# Reading a nanobody interface on YmgB/AriR, one change at a time

Target, the biofilm development protein YmgB/AriR from Enterobacter: MENNAALPSHSYQNHLYALEAEKQIISDITRELRKIKSFVTNKDIILALIHCIEQEKDALRNDIYRRALEQVVQRTPDDI

Starting binder, a nanobody: QVQLQESGGGLVQAGGSLRLSCAGSGRTFSVDFRAWFRQAPGKEREFVSSIVLDDGSTVYRDSVKGRFTIARDNAANAVYLQMNSLKPEDTAVYYCAAMDFDLDRLYWGQGTQVTVSS

Predicted complex (target, then binder):
Amino acid sequence: MENNAALPSHSYQNHLYALEAEKQIISDITRELRKIKSFVTNKDIILALIHCIEQEKDALRNDIYRRALEQVVQRTPDDI
Amino acid sequence: QVQLQESGGGLVQAGGSLRLSCAGSGRTFSVDFRAWFRQAPGKEREFVSSIVLDDGSTVYRDSVKGRFTIARDNAANAVYLQMNSLKPEDTAVYYCAAMDFDLDRLYWGQGTQVTVSS
Repeated sequence: MENNAALPSHSYQNHLYALEAEKQIISDITRELRKIKSFVTNKDIILALIHCIEQEKDALRNDIYRRALEQVVQRTPDDI
Repeated sequence: QVQLQESGGGLVQAGGSLRLSCAGSGRTFSVDFRAWFRQAPGKEREFVSSIVLDDGSTVYRDSVKGRFTIARDNAANAVYLQMNSLKPEDTAVYYCAAMDFDLDRLYWGQGTQVTVSS
């Protein structure tokens, strides 16, 4: 049982939803790109996310796209 | 091999402005992605802004929209971050990042300190 005093139930569920939404968006974009490409790169995903961010008018969904973009950038391996 | 060098940081009063520069060397950046991140003491590094060098498409963190502007100079292999209406909460080390699309690798600069006093 979660500790409601430490993490309000509603806030905790919104956080979990946001994390799943970011992963789902990246997965959906990758799937769509694989329909026309045999190999999908981080460049492809980044460019697609930027287009989504430019088009999305809903503030909540726009924030999820921005967070997905951050995840793709940060998961790219550092040089050294 | 990509090398990034930030400059332009410093101490500024709230409401003031600074312009950060990030000069790159090494591989061609004609289709690369450039970004600014920042890290305040005791916090995780957070995204600030990005630009695609090919078409100039930009993204901003919500809290800096309207105050910060990212710009590119492809001939100079550089990007800039114009920071206006600075607030104490903008105090952080600012890092330039670039993605090398040929190697699928992310490169970081050394960082430049921005301090905004009230």

Numbering runs sequentially along each chain as shown, not by an antibody scheme.

## The site

The target offers two kinds of surface. Its helices present a greasy strip, Ile46, Leu47, Ile50, Ile53, Leu69 and Val73, edged by polar and charged residues such as Asn42, Lys43, Glu54, Arg66 and Glu70. Beyond them lies a C-terminal tail, Thr76 to Ile80, rich in acid.

In the starting binder, Phe33, Val59 and Met99 cover the greasy strip. Ser57 hydrogen-bonds to target Glu54, Asp62 pairs with target Arg66, and CDR3 runs along the tail. All structures and binding effects described here are computed predictions; none has been measured. The starting binder is the first template, and a trial's changes are kept only if they improve on the template of the moment.

## CDR3, from Asn42 to the tail

Trial 1 changes Phe101 to Gln and Leu106 to Arg. Phe101 lies against target Lys43. Leu106 touches Val73 and Thr76, while its backbone hydrogen-bonds with the backbone of Pro77 and Asp79. The pair is predicted to weaken binding, so the template stays. The model gives no reliable placement for either new side chain, so the contacts cannot explain the result.

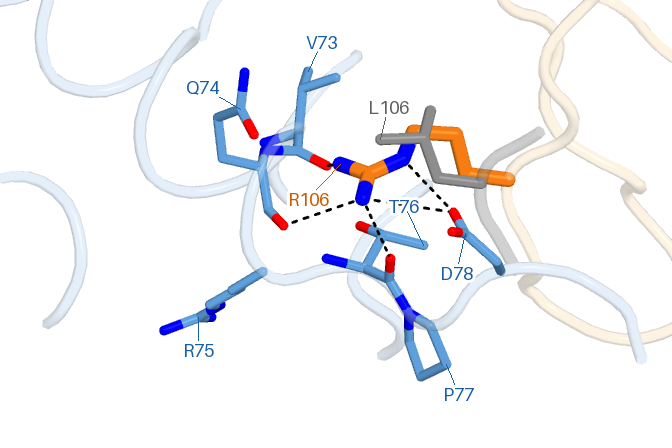
Leu106 to Arg in the binder, old side chain gray and new one orange, with target residues Val73, Gln74, Arg75, Thr76, Pro77 and Asp78 in blue. Here and below, any dashes link polar atoms that lie close in one sampled model; the discussion ignores those that don't recur across predictions.

Trial 2 changes Phe101 to Tyr and Asp104 to Asn. Phe101 again starts on Lys43, and Asp104 hydrogen-bonds to target Asn42. The modelled interaction gets weaker and the template is unchanged. Neither new side chain is placed dependably, and the trial cannot say which change does the harm.

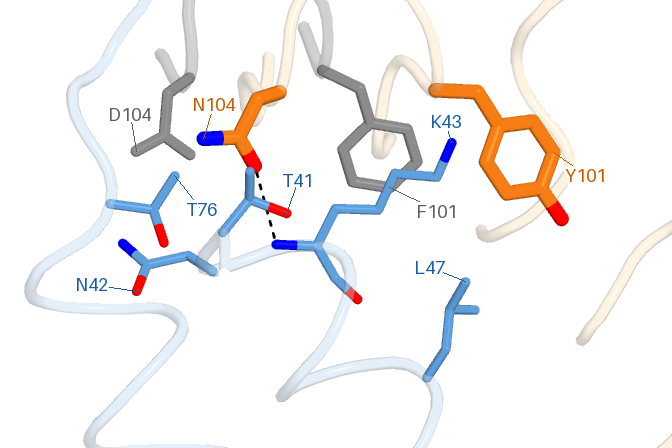
Asp104 to Asn and Phe101 to Tyr, near target residues Thr41, Asn42, Lys43, Leu47 and Thr76.

## CDR2, over Ile50 and Glu54

Trial 3 changes Ser57 to Tyr, replacing a small residue that hydrogen-bonds to target Glu54. Binding is predicted to weaken, and Ser57 remains. With no trustworthy position for the tyrosine, the cause stays open.

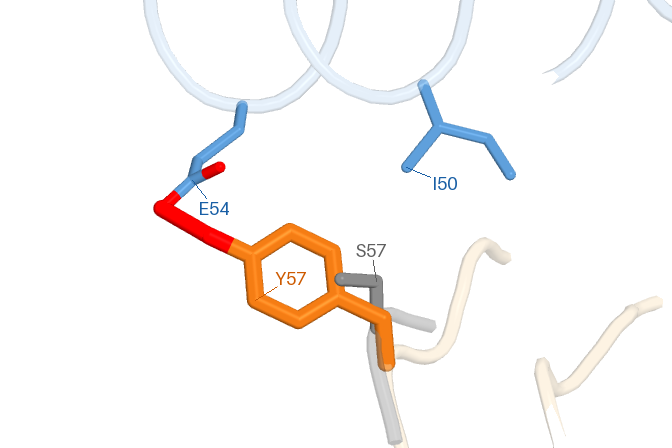
Ser57 to Tyr, beside target residues Ile50 and Glu54.

Trial 4 changes Ser57 to Ala and Leu106 to Tyr, touching both the Glu54 hydrogen bond and the side chain resting on Val73 and Thr76. The modelled interaction is weaker, and neither change is kept. Alanine's side chain cannot hydrogen-bond to Glu54, which may contribute, but the new poses are uncertain and the two effects cannot be separated.

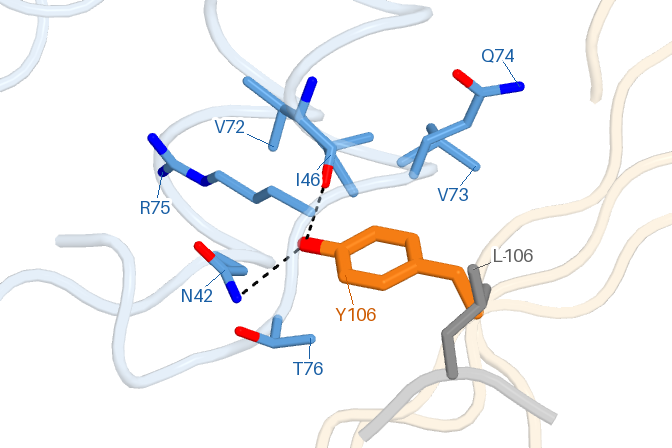
Leu106 to Tyr, near target residues Asn42, Ile46, Val72, Val73, Gln74, Arg75 and Thr76.

Trial 5 changes Val59 to Thr. Val59 sits among target Ile50, Ile53, Arg66 and Leu69. The swap is predicted to weaken binding, and valine stays. The new pose is unclear, but threonine is close to valine in size, so its polar hydroxyl in a mostly greasy pocket is a plausible cause.

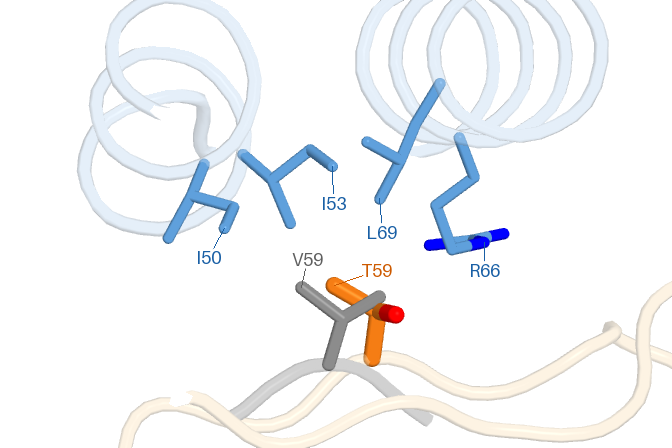
Val59 to Thr, among target residues Ile50, Ile53, Arg66 and Leu69.

Trial 6 changes Ser57 to Arg, at the position that hydrogen-bonds to Glu54. This time binding is predicted to strengthen, and Arg57 joins the template. The arginine lies along Ile50 and forms a salt bridge with Glu54; its positive charge opposite an acid is the likely benefit.

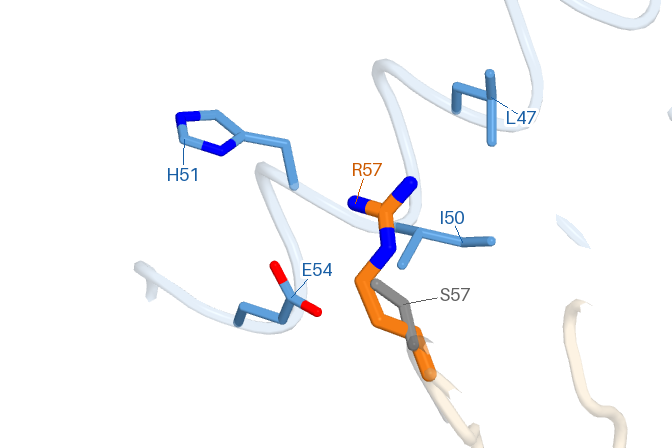
Ser57 to Arg, near target residues Leu47, Ile50, His51 and Glu54.

## CDR3, along the acidic tail

Trial 7 changes Arg34 to Met and Leu106 to Lys. Arg34 has no steady contact with the target; Leu106 covers Val73 and Thr76 and holds the tail through its backbone. The modelled interaction gets stronger, and both changes are carried forward. Lys106 keeps the backbone hydrogen bonds with Pro77 and Asp79, while its side chain hydrogen-bonds to the backbone of Gln74 and Thr76 and forms a salt bridge with Asp78. Those contacts probably help, though Met34 arrives at the same time and its share is unknown.

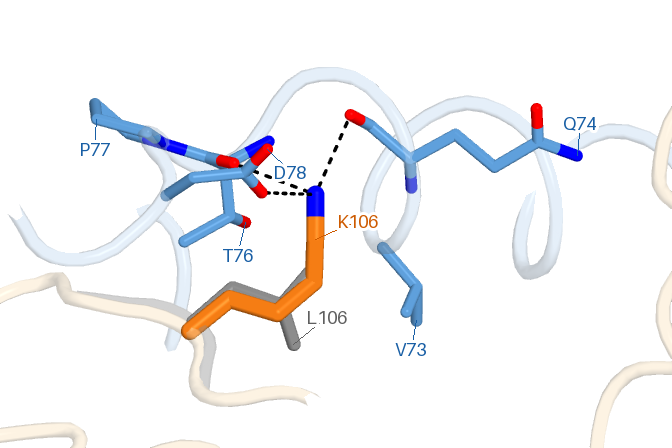
Leu106 to Lys, near target residues Val73, Gln74, Thr76, Pro77 and Asp78.

Trial 8 changes Met99 to Ile and Asp104 to Asn. Met99 rests on Ile46, Val73 and Thr76, and Asp104 hydrogen-bonds to Asn42. Together they are predicted to strengthen binding, so both enter the template. Ile99 keeps Val73 and Thr76 but gives up Ile46, and Asn104 retains the bond to Asn42. Since the listed contacts grow no richer, they do not account for the gain.

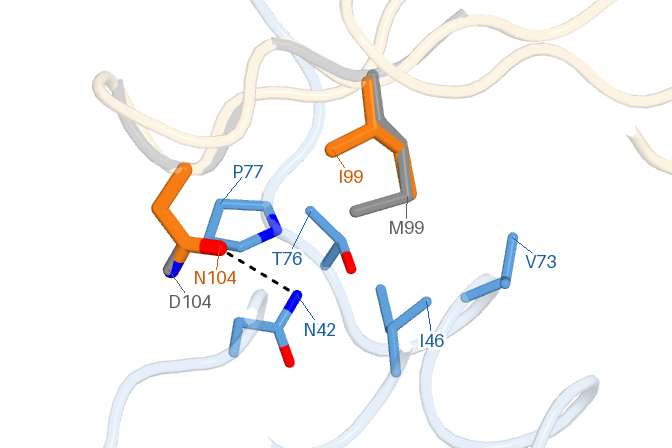
Met99 to Ile and Asp104 to Asn, near target residues Asn42, Ile46, Val73, Thr76 and Pro77.

## The aromatic centre, Phe33 and Phe101

Trial 9 changes Ser50 to Ile, Arg57 to Trp and Phe101 to Thr. Ser50 only grazes Leu69, Arg57 holds Glu54 and Ile50, and Phe101 now covers both Lys43 and Ile46. Binding is predicted to weaken greatly, and all three are dropped. Trp57 makes only loose contact and the Glu54 salt bridge is gone; Thr101 loses Ile46. Either loss could matter, and the trial does not separate them.

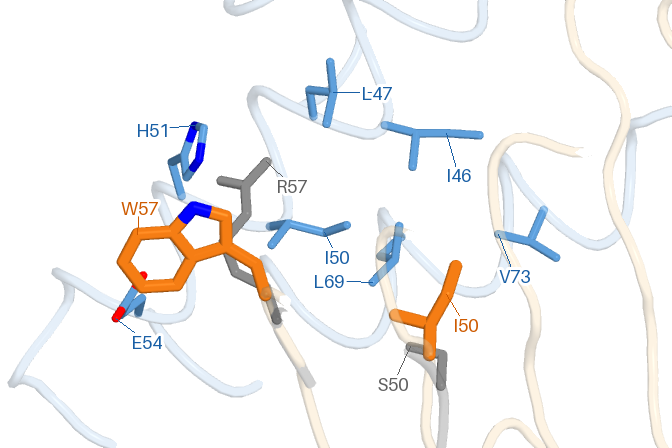
Arg57 to Trp and Ser50 to Ile, near target residues Ile46, Leu47, Ile50, His51, Glu54, Leu69 and Val73.

Trial 10 changes Phe33 to Ile, where the phenylalanine lies against target Ile46 and Val73. The modelled interaction becomes far weaker, so Phe33 stays. Isoleucine touches Ile46 and Ile50 only lightly, probably because it is smaller than the aromatic ring and fills less of the space.

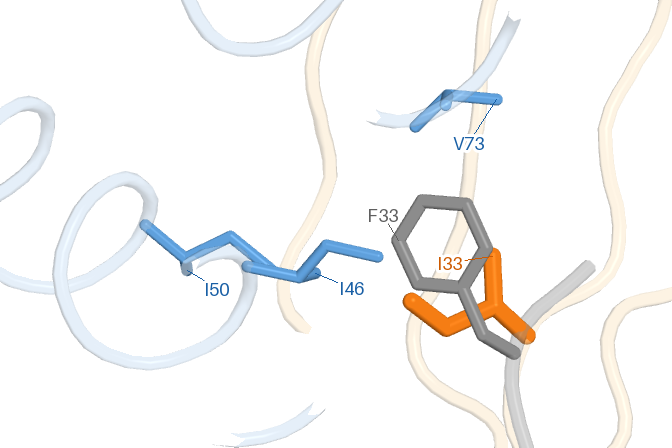
Phe33 to Ile, near target residues Ile46, Ile50 and Val73.

Trial 11 changes Phe33 to Leu, Phe101 to Leu and Tyr107 to Ala. The two phenylalanines cover Ile46, with Val73 under one and Lys43 under the other; Tyr107 leans on Asp79. A large predicted loss of binding follows, and the template holds. Leu101 keeps its partners, Leu33 has only weak contacts, and Ala107 has none that last. The thinning at position 33 is a reasonable suspect, but not an isolated one.

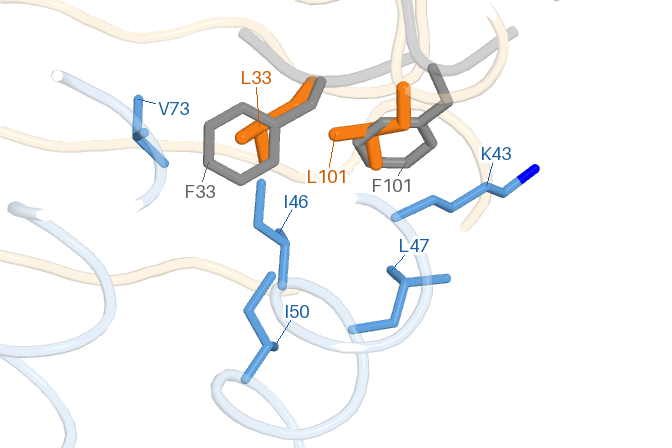
Phe101 to Leu and Phe33 to Leu, near target residues Lys43, Ile46, Leu47, Ile50 and Val73.

Trial 12 changes Phe101 to Tyr alone, starting from contacts with Lys43 and Ile46. It is predicted to weaken binding, and phenylalanine is retained. Tyr101 stays on Lys43 but leaves Ile46, perhaps because its added hydroxyl is less at home beside a greasy side chain.

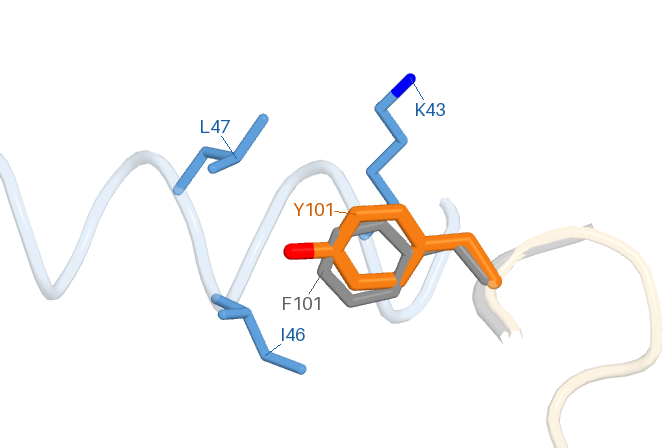
Phe101 to Tyr, near target residues Lys43, Ile46 and Leu47.

## Asn42, and the Arg66 side of CDR2

Trial 13 changes Asn104 to Leu, at the residue that hydrogen-bonds to target Asn42. The modelled interaction weakens sharply, and Asn104 stays. Leucine makes only slight contact with Asn42, Thr76 and Pro77, and its side chain cannot hydrogen-bond, which likely explains much of the loss.

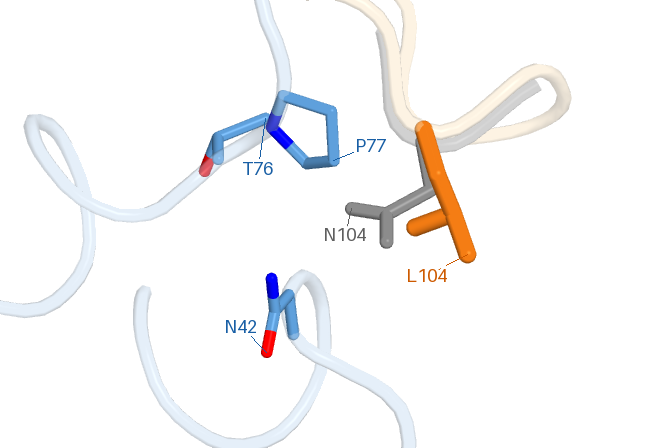
Asn104 to Leu, near target residues Asn42, Thr76 and Pro77.

Trial 14 changes Val52 to Met and Val59 to Tyr. Val52 brushes Leu47 and Ile50, while Val59 lies on Ile53, Arg66 and Leu69. Binding is predicted to be much weaker, and both valines remain. Yet Met52 settles on Leu47, and Tyr59 adds a hydrogen bond to Glu70. The contacts look fuller, so they do not explain the result.

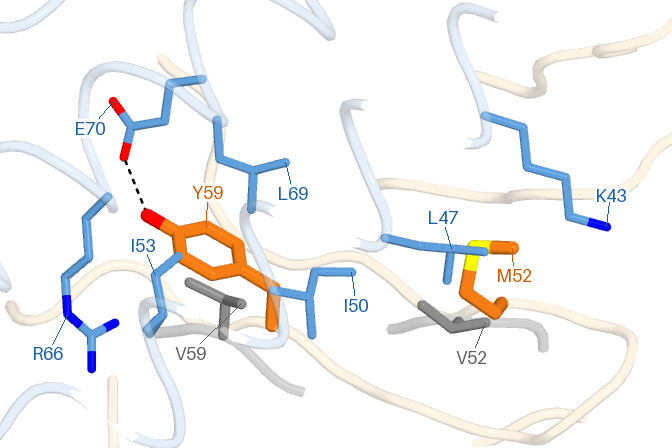
Val59 to Tyr and Val52 to Met, near target residues Lys43, Leu47, Ile50, Ile53, Arg66, Leu69 and Glu70.

Trial 15 changes Arg57 to Thr, Val59 to Tyr and Asn104 to Thr, altering the Glu54 salt bridge, the contacts around Leu69 and the Asn42 hydrogen bond at once. The predicted effect is a severe weakening, and nothing is kept. No new side chain is placed with confidence; losing arginine's charge opposite Glu54 may contribute.

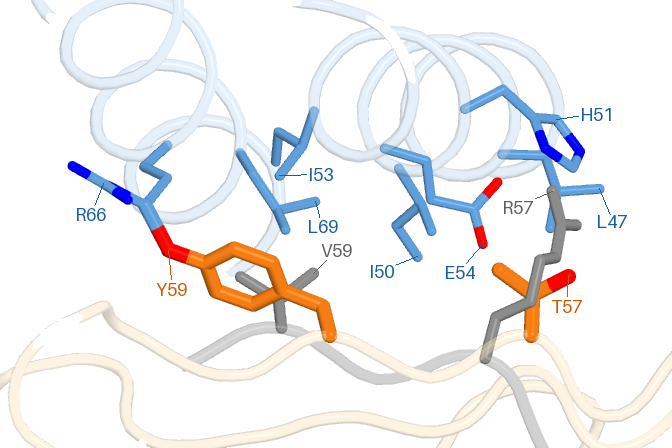
Val59 to Tyr and Arg57 to Thr, near target residues Leu47, Ile50, His51, Ile53, Glu54, Arg66 and Leu69.

## The Asp79 edge, and back to the centre

Trial 16 changes Asp55 to Ser, Leu103 to Arg and Tyr107 to Ala. Asp55 and Leu103 have no steady target contact, and Tyr107 leans on Asp79. The trio is predicted to strengthen binding, and all three join the template. None of the new residues touches the target steadily. Elsewhere, Phe29 reaches Asp79 and Arg105 reaches Pro77, while Trp108 loses its hydrogen bond to Asp78. These shifts do not show which change helps.

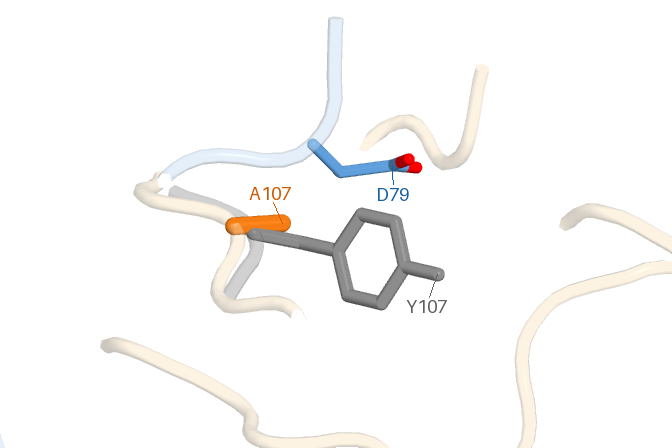
Tyr107 to Ala, beside target residue Asp79.

Trial 17 changes Arg57 to Tyr and Ile99 to Thr. Arg57 holds Glu54 and Ile50; Ile99 covers Val73 and Thr76. Binding is predicted to weaken greatly, and the template stands. Tyr57 keeps Ile50 but has no charge to pair with Glu54, and the smaller Thr99 only skims Thr76. Both losses may count.

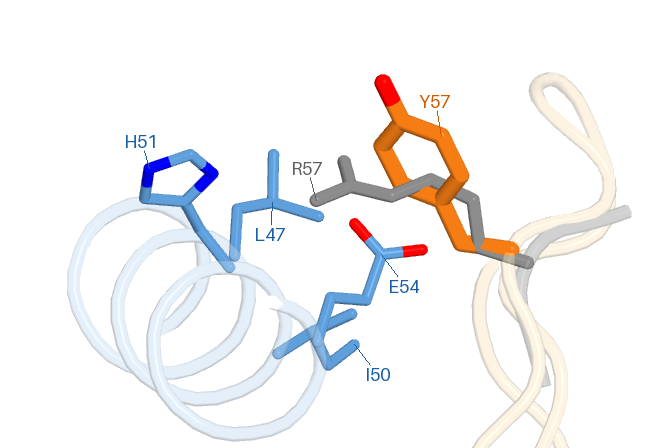
Arg57 to Tyr, near target residues Leu47, Ile50, His51 and Glu54.

## The final design and what this target wants

The best design is the template left by trial 16, predicted to bind far more strongly than the starting binder: QVQLQESGGGLVQAGGSLRLSCAGSGRTFSVDFMAWFRQAPGKEREFVSSIVLDSGRTVYRDSVKGRFTIARDNAANAVYLQMNSLKPEDTAVYYCAAIDFDRNRKAWGQGTQVTVSS

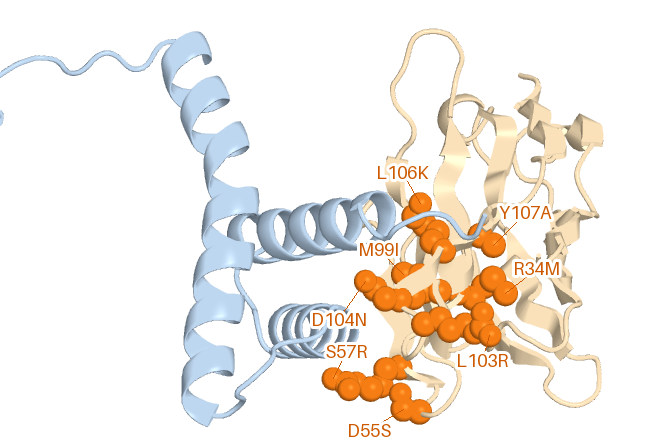
The whole final complex, target pale blue and binder pale orange, with side chains that differ from the start as orange spheres.

The predictions favor an aromatic, greasy centre. Phe33 belongs over Ile46 and Val73, where isoleucine alone costs a great deal. Phe101 suits Lys43 and Ile46, and even tyrosine is a step down. Val59 fits the pocket around Ile50, Ile53 and Leu69: threonine alone weakens it, and tyrosine appears only in losing combinations, despite an extra hydrogen bond in one.

Around that centre, polar groups need matching partners. Position 57 favors arginine, whose positive charge meets Glu54; tyrosine in place of the original serine is worse, and alanine, tryptophan and threonine fare badly in company. Position 104 needs a side chain that can hydrogen-bond to Asn42. Asparagine serves, though its advantage over aspartate is never isolated, and leucine is a marked loss.

Along the tail, lysine at 106 looks well suited to Asp78, with its backbone holding Pro77 and Asp79. Its gain comes alongside Met34, and arginine fails there in a paired trial, so positive charge alone is no guarantee. Isoleucine at 99 is favored with similar caution. Tyr107 seems dispensable, since alanine is part of an improving trio.

What to avoid, then, is shrinking Phe33, adding polarity at Val59 or Phe101, or giving up the partners of Glu54 and Asn42. A fuller set of contacts is not enough by itself to predict stronger binding.